Side-chain swaps in a minibinder against a zinicin-like metallopeptidase

The target was a zinicin-like metallopeptidase from Corynebacterium.

Target sequence: MAVPRYRTRSLRFDQAVLEAYAPLQNAYFDQLAGVDLAVDTVPRMRLRADMTVLPDDIVADGPVPLGRILQAGVDSQGLPTRARIVIFRAPVEQRCTNAYERAELLTWILTALIANYLNVSPEDIDSGFEY

Starting binder sequence: SKSFIERFREFLREFAKDPELADFAAESGAELLRIFRRAGADPEEELTKLRAGRRSDIGFLADNFLRWLERRRR

Predicted structure:
Amino acid sequence: MAVPRYRTRSLRFDQAVLEAYAPLQNAYFDQLAGVDLAVDTVPRMRLRADMTVLPDDIVADGPVPLGRILQAGVDSQGLPTRARIVIFRAPVEQRCTNAYERAELLTWILTALIANYLNVSPEDIDSGFEY
Amino acid sequence: SKSFIERFREFLREFAKDPELADFAAESGAELLRIFRRAGADPEEELTKLRAGRRSDIGFLADNFLRWLERRRR
């Protein structure tokens, strides 16, 4: 079998995320220059009243986070960090039956997160924005 | 007949078969189990409240459990 080893599915998902991001990154090249893109398998986050992370920096389907944006800041050692978009693979894949649906959902998530980051309406970025 | 807690544990065993989910299942499953035990007589109502979106870190797990229960409904 020519199938690559144990990370083939994760690599294909990462590629799909990059493909969905590329036209947005190209359209907003200067504004997104300071933003990193990452993929985590599961959402490891808590939202409580005493947290500084607010829900509008999260794209979700009901209680299920699909992605979030983390603003630039400092890490636990006081070193500067870049802004970062994080996509959650397992929630996204659970909502898709094929590559076409995955690409559409990823575009929707990224459009919403970038709109939040740039403080613009998602419709300003993608007139076909909906879920 | 299986109790709600036993069904949740069965779900967690199946959910954690994916090695990418195993650590998350252990951490978030333990928290969700504590929530269900504190709910006493009606943990299913508590599960429904969690679907309303107050705790995002366990919302994914709760949603998966509800979907798993629906597939096994009798």
């Amino acid at each position: 079998m020519a199938v690559p080893r144990y990370r083939t599915r994760s690599l294909r998902f990462d590629q799909a995320v990059l493909e969905a991001y590329a036209p947005l990154q190209n359209a907003y090249f200067d504004q997104l220059a300071g933003v990193d893109l990452a993929v985590d398998t599961v959402p490891r986050m808590r939202l409580r009243a005493d947290m500084t992370v607010l829900p509008d920096d999260i794209v979700a389907d009901g209680p299920v986070p699909l992605g979030r944006i983390l603003q630039a800041g400092v890490d636990s050692q006081g070193l500067p960090t870049r802004a970062r978009i994080v996509i959650f693979r397992a929630p996204v894949e659970q909502r898709c039956t094929n590559a076409y649906e995955r690409a559409e959902l990823l575009t929707w998530i990224l459009t919403a997160l970038i709109a939040n980051y740039l403080n613009v309406s998602p419709e300003d970025i993608d007139s076909g924005f909906e879920y | 007949s299986k109790s709600f807690i036993e069904r949740f544990r069965e779900f967690l065993r199946e959910f954690a078969k994916d090695p990418e989910l195993a650590d998350f299942a252990a951490e978030s499953g333990a928290e969700l189990l504590r929530i269900f035990r504190r709910a006493g007589a009606d943990p299913e109502e508590e599960l429904t409240k969690l679907r309303a979106g107050r705790r995002s870190d366990i919302g994914f797990l709760a949603d998966n459990f509800l979907r798993w229960l629906e597939r096994r409904r009798r």

All structures and binding outcomes described here were computed rather than measured.

When introduced together into the starting binder, Glu20Tyr and Asp57Trp were predicted to impair binding severely. Glu20, in binder helix 2, had formed a salt bridge with target Arg89, and Asp57, in binder helix 4, another with target Arg46. With both acids replaced by aromatic residues, the variant could not be placed reliably on the target. Lost charge pairing was a plausible cause, although the two swaps could not be judged separately. The starting binder remained the incumbent, the best design so far and the parent of the next variant.

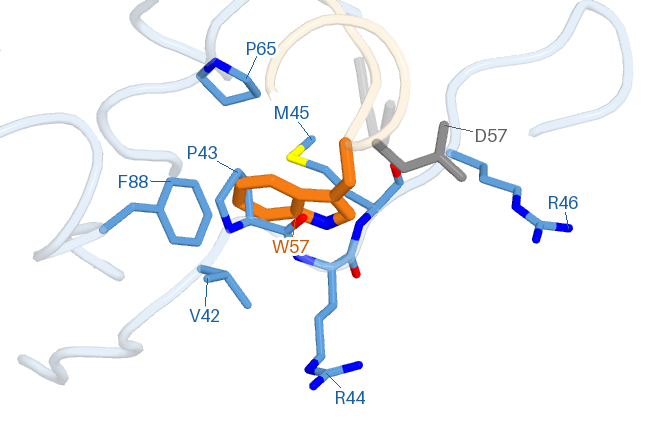
Asp57Trp, laid onto the earlier design's pose near target Pro43, Arg44 and Arg46, with the old side chain gray, the new one orange and target residues blue. Each close-up shows one of several predicted models, with close polar atoms joined by dashes; only those that persist from model to model count as bonds in the text.

The prediction for Glu20Gln was that it weakened binding. The binder's new glutamine still reached target Arg89, but through a hydrogen bond in place of the salt bridge. Because glutamine is nearly the same size as glutamate, the result suggested that the negative charge itself mattered here.

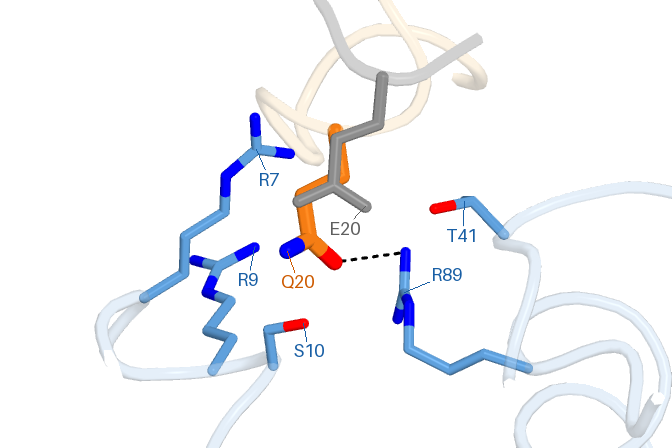
Glu20Gln with target Arg7, Arg9 and Arg89.

Phe60Trp, in binder helix 4, was examined next, and predicted binding was diminished. The phenylalanine had nestled among target Pro43, Val64, Ala90, Pro91 and Gln94, a largely nonpolar patch well suited to a phenyl ring. The tryptophan variant had no well-defined binding mode, perhaps because its larger ring system did not fit the same space.

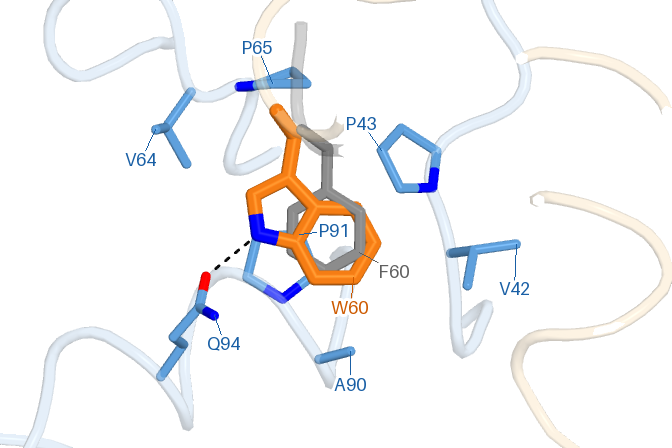
Phe60Trp with target Pro43, Val64, Ala90, Pro91 and Gln94.

According to the calculations, Phe60Asp appeared to compromise binding greatly. The binder lost the ring that had rested against the target's proline, valine and alanine side chains, and no dependable complex emerged. Aspartate would cover less of this patch and would give up water without an obvious charged partner, which may explain why it fared worse than tryptophan.

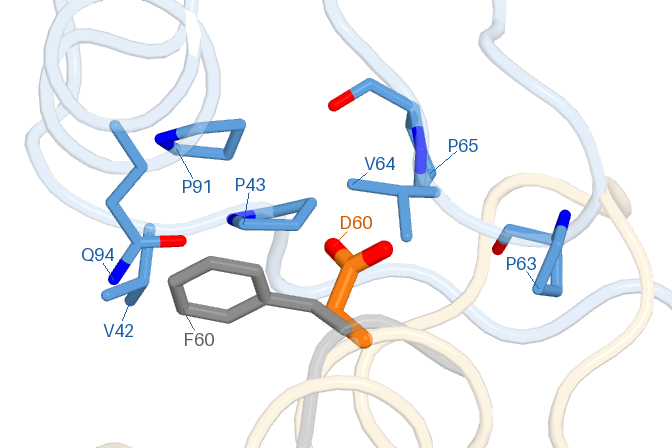
Phe60Asp, laid onto the earlier design's pose near target Pro43, Val64, Pro91 and Gln94.

In essence, Arg54Ile pushed predicted binding downward. Arg54, in the binder loop preceding helix 4, had only grazed target Leu47, yet the placement of the isoleucine variant was uncertain. So marginal a contact did not explain the loss, though a branched, nonpolar residue might have altered the shape of the loop.

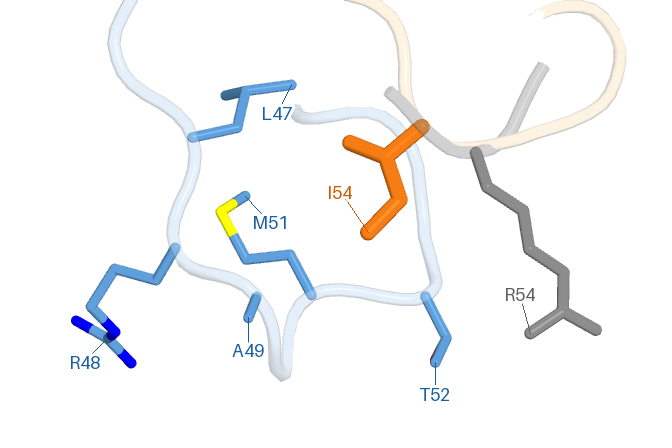
Arg54Ile with target Leu47, Arg48 and Ala49.

For the variant combining Phe24His and Asp57His, the computed affinity declined. Phe24, in binder helix 2, had lain against target Val42, while binder Asp57 had paired with target Arg46. Neither histidine could be assigned reliable contacts. Histidine is more polar than phenylalanine and lacks the negative charge of aspartate, so either swap could have been responsible.

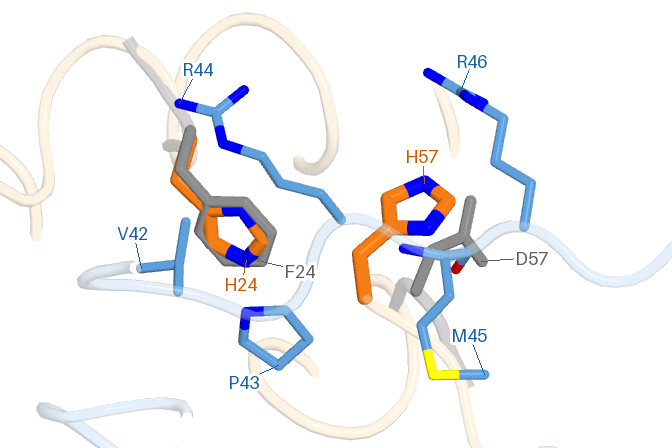
Phe24His and Asp57His with target Val42, Pro43, Arg44, Met45 and Arg46.

When introduced alone, Asp57Glu impaired modelled binding. The charge that had paired with target Arg46 was preserved, but the binder no longer settled into a convincing orientation. Glutamate is one methylene group longer than aspartate, so this position seemed sensitive to the reach of the side chain, and a negative charge alone was apparently insufficient.

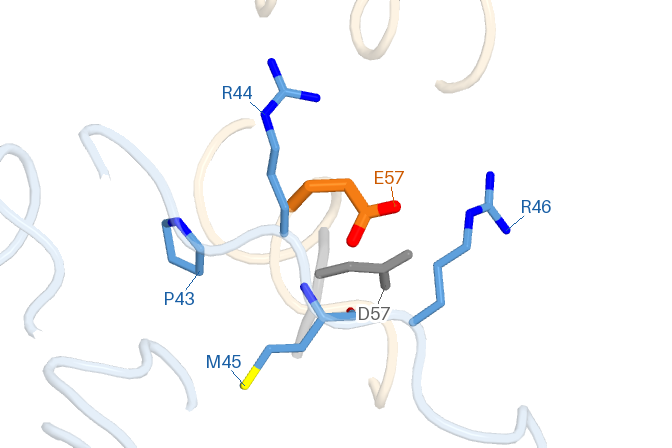
Asp57Glu with target Pro43, Arg44, Met45 and Arg46.

Phe60His was computed to weaken binding substantially. The phenylalanine's packing against the target patch around Pro43 and Pro91 gave way to an ill-defined complex. Histidine retained a flat aromatic ring, but a smaller and more polar one, implying that the patch needed nonpolar surface of a suitable size more than aromaticity as such.

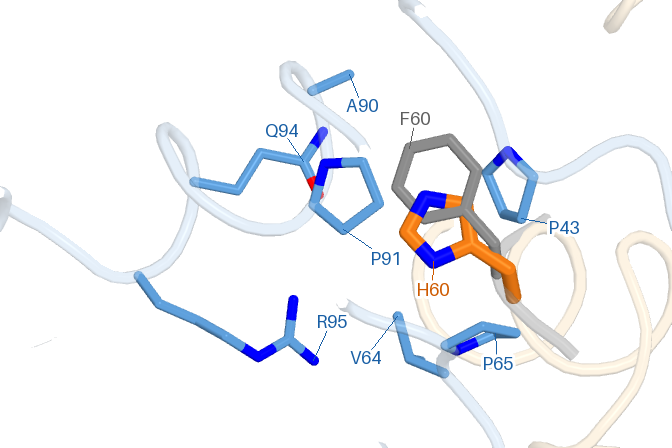
Phe60His, laid onto the earlier design's pose near target Pro43, Val64, Pro91 and Gln94.

Asp57Ser was then examined, and it lowered the expected affinity. Serine is short and can form hydrogen bonds, but it could not reproduce the salt bridge to target Arg46, and its contacts remained unresolved. Together with the glutamate variant, this suggested that binder position 57 favored a side chain that was both short and acidic.

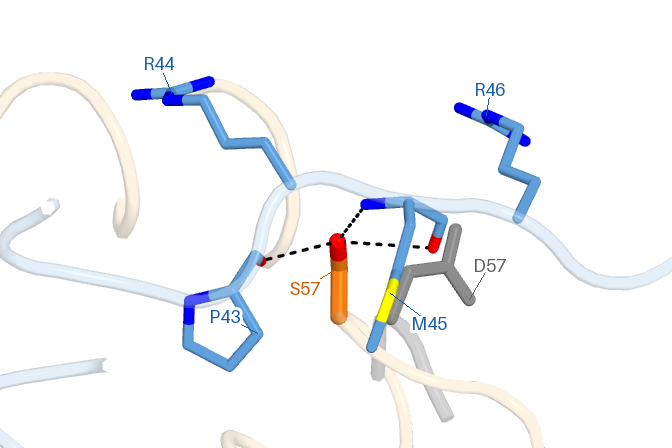
Asp57Ser with target Pro43, Arg44, Met45 and Arg46.

In the modelling, Glu20Ile appeared to undermine binding severely. The acid that had paired with target Arg89 was gone, and no trustworthy arrangement of the two proteins was found. Isoleucine offers neither a charge nor a side-chain hydrogen bond, which could account for a larger loss than with glutamine.

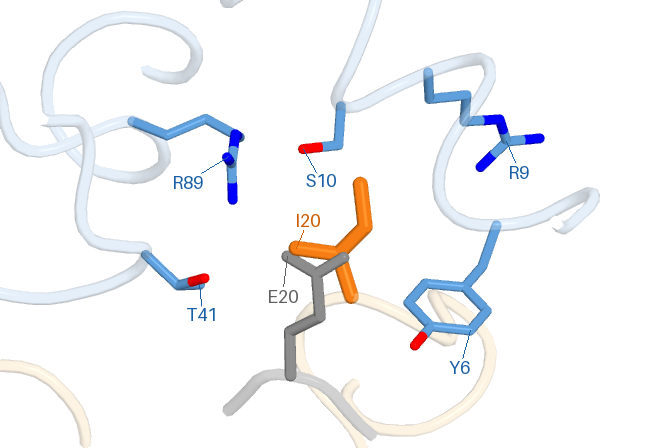
Glu20Ile with target Tyr6, Arg9, Thr41 and Arg89.

Put simply, Phe24Arg drove predicted binding sharply downward. The binder's phenylalanine had made a nonpolar contact with target Val42, whereas the arginine variant could not be positioned with confidence. The swap probably sacrificed that packing, and it may also have brought a positive charge unfavorably close to target Arg44.

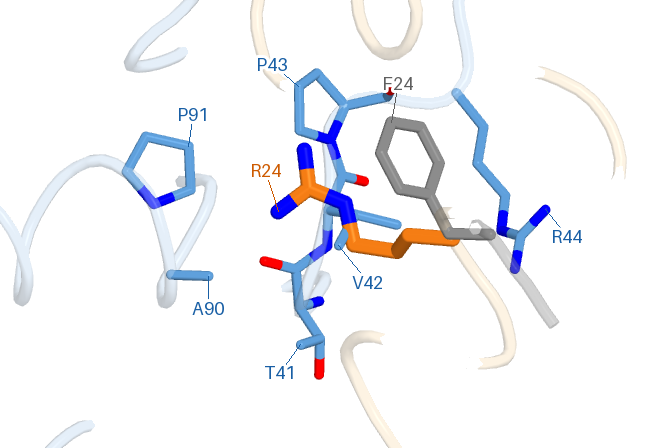
Phe24Arg, laid onto the earlier design's pose near target Thr41, Val42, Pro43 and Arg44.

For the Leu50Phe variant, the modelled affinity fell. Leu50, in binder helix 3, had brushed target Pro63, and the phenylalanine made no persistent contact with the target. This small difference did not readily explain the result, although the bulkier ring might have disturbed the binder's own packing. The starting binder was still the incumbent.

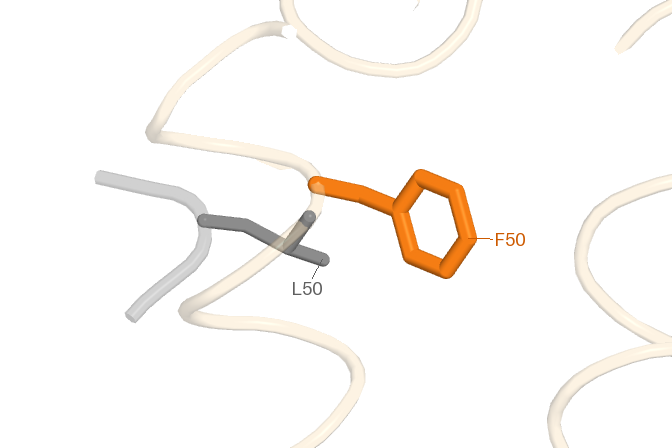
Leu50Phe, with no target residue near enough to be drawn.

When introduced into binder helix 1, Lys17Arg improved predicted binding. Neither the lysine nor the arginine engaged the target consistently, and both carry a positive charge, so the contacts gave no explanation. An indirect effect on the helix or its adjoining loop was possible. The variant became the incumbent, and Arg17 was carried forward.

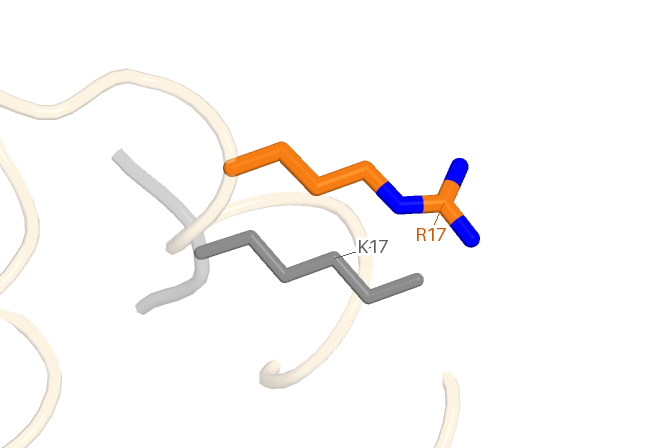
Lys17Arg, with no target residue near enough to be drawn.

The prediction for Ala52Tyr, added to this new incumbent, was that it strengthened binding. Ala52, in binder helix 3, had scarcely reached target Pro63, whereas the tyrosine packed against it. Aromatic rings often sit favorably on proline rings, and this was a likely source of the gain. Binder Phe60 also picked up a contact with target Val64, one seen earlier in the starting design. The variant carrying Arg17 and Tyr52 became the incumbent.

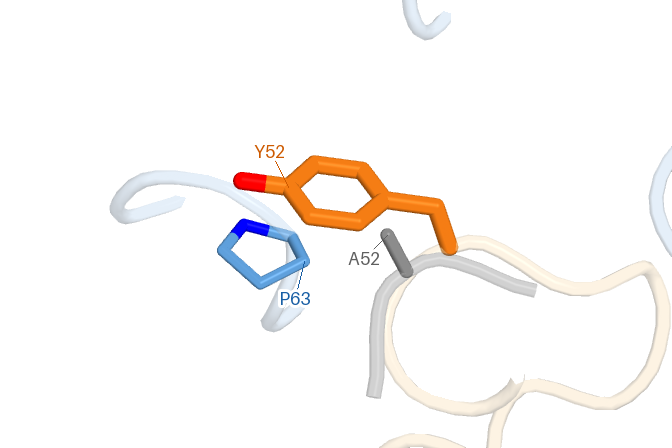
Ala52Tyr with target Pro63.

Glu20Asp and Asn64Ser were examined together, and computed binding was enhanced. Where binder Glu20 had paired with target Arg89 alone, the shorter aspartate formed salt bridges with target Arg7 and Arg89 and also packed against the latter. In binder helix 4, Ser64 kept the hydrogen bond to target Gln94 that asparagine had made. Elsewhere, binder Asp18 gained a salt bridge with target Arg89 while approaching the like charge of target Glu93, binder Leu21 came to rest on target Thr41, and binder Phe60 lost its contact with target Val64. Closer engagement of the target's arginines plausibly outweighed the costs, but neither swap was tried alone and neither could be given the credit. Both were retained in the new incumbent.

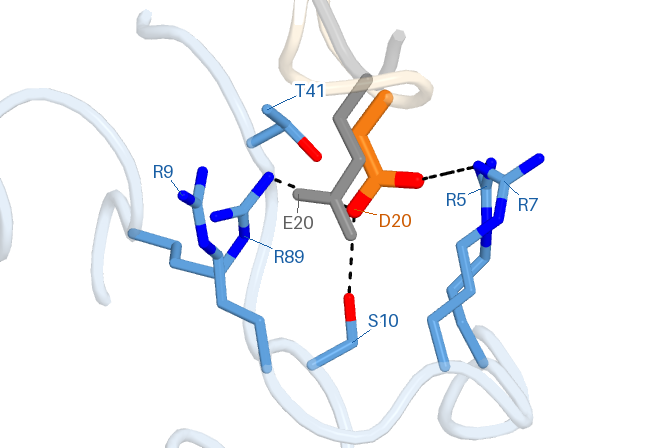
Glu20Asp with target Arg7, Arg9, Thr41 and Arg89.

According to the calculations, Phe15His appeared to compromise binding. Phe15, in binder helix 1, had made only glancing contact with target Gln94, and the histidine did the same, so the contacts did not account for the loss. The more polar ring might have packed less well within the binder itself. The incumbent was unchanged.

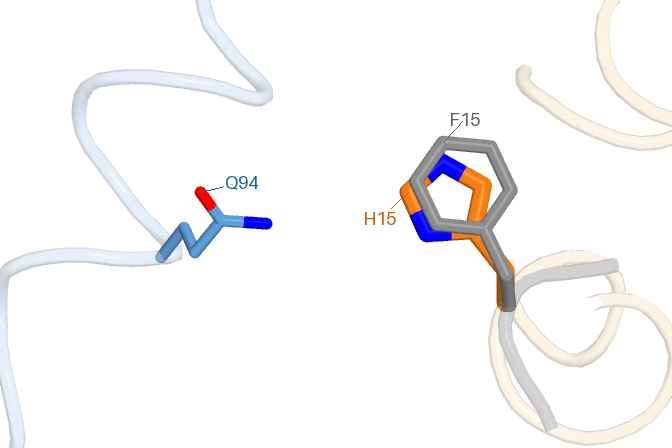
Phe15His with target Gln94.

In short, Asp20Leu combined with Asp57Gly pushed predicted binding steeply downward. Binder Leu20 leaned on target Tyr6 in place of the salt bridges to target Arg7 and Arg89, and binder Asp18 also lost its bridge to that Arg89. In the incumbent, binder Asp57 had packed against target Arg44, formed a salt bridge with it and made a backbone hydrogen bond to target Pro43. Glycine made only a backbone hydrogen bond to target Arg44. The loss of charge pairing at both sites probably drove the decline, although the share of each swap was unknown, and neither was kept.

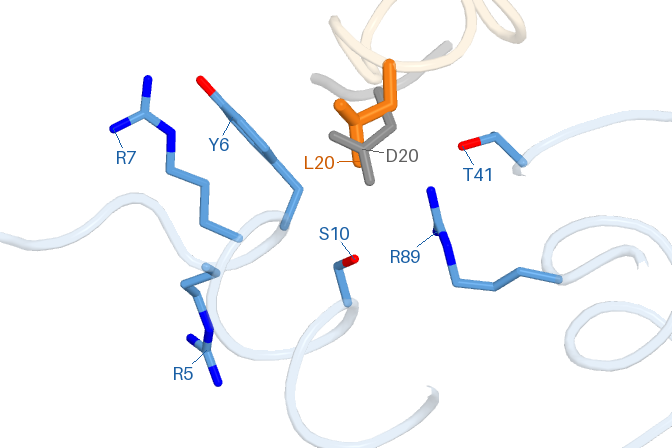
Asp20Leu with target Tyr6, Arg7 and Arg89.

The best design overall carried Lys17Arg, Glu20Asp, Ala52Tyr and Asn64Ser. It was predicted to bind far better than the starting binder, and its interface was modelled with confidence.

Final binder sequence: SKSFIERFREFLREFARDPDLADFAAESGAELLRIFRRAGADPEEELTKLRYGRRSDIGFLADSFLRWLERRRR

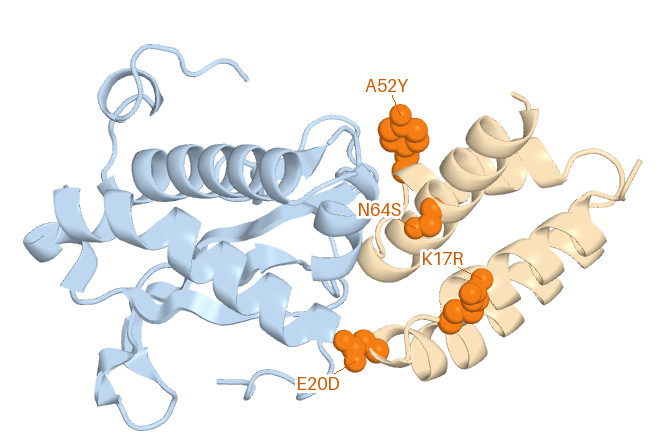
The whole final complex, with the target pale blue, the binder pale orange and the side chains that differ from the start as orange spheres.

Overall, the predictions favored a binder that met the target's arginines with acids and its nonpolar patches with aromatic rings. In the final model, binder Asp18 paired with target Arg9 and Arg89, binder Asp20 with target Arg7 and Arg89, binder Asp57 with target Arg44, and binder Asp63 with target Arg95. Of these, only positions 20 and 57 were varied. Position 20 favored an acid, with aspartate doing best in the company of Ser64, and position 57 favored aspartate even over glutamate.

The main nonpolar contacts came from binder Phe60, on target Val42, Pro43, Ala90, Pro91 and Gln94, from binder Phe24, on target Val42, and from binder Tyr52, on target Pro63. Binder Arg54 and Ser56 added hydrogen bonds to the target backbone at Pro43, Met45 and Leu47, and a small polar residue at binder position 64 served target Gln94. The predictions also favored arginine at binder position 17, for no evident interfacial reason. They disfavored removing the acids at binder positions 20 and 57, placing a larger or more polar residue at 60, putting a positive charge at 24, and introducing histidine at 15, phenylalanine at 50 or isoleucine at 54.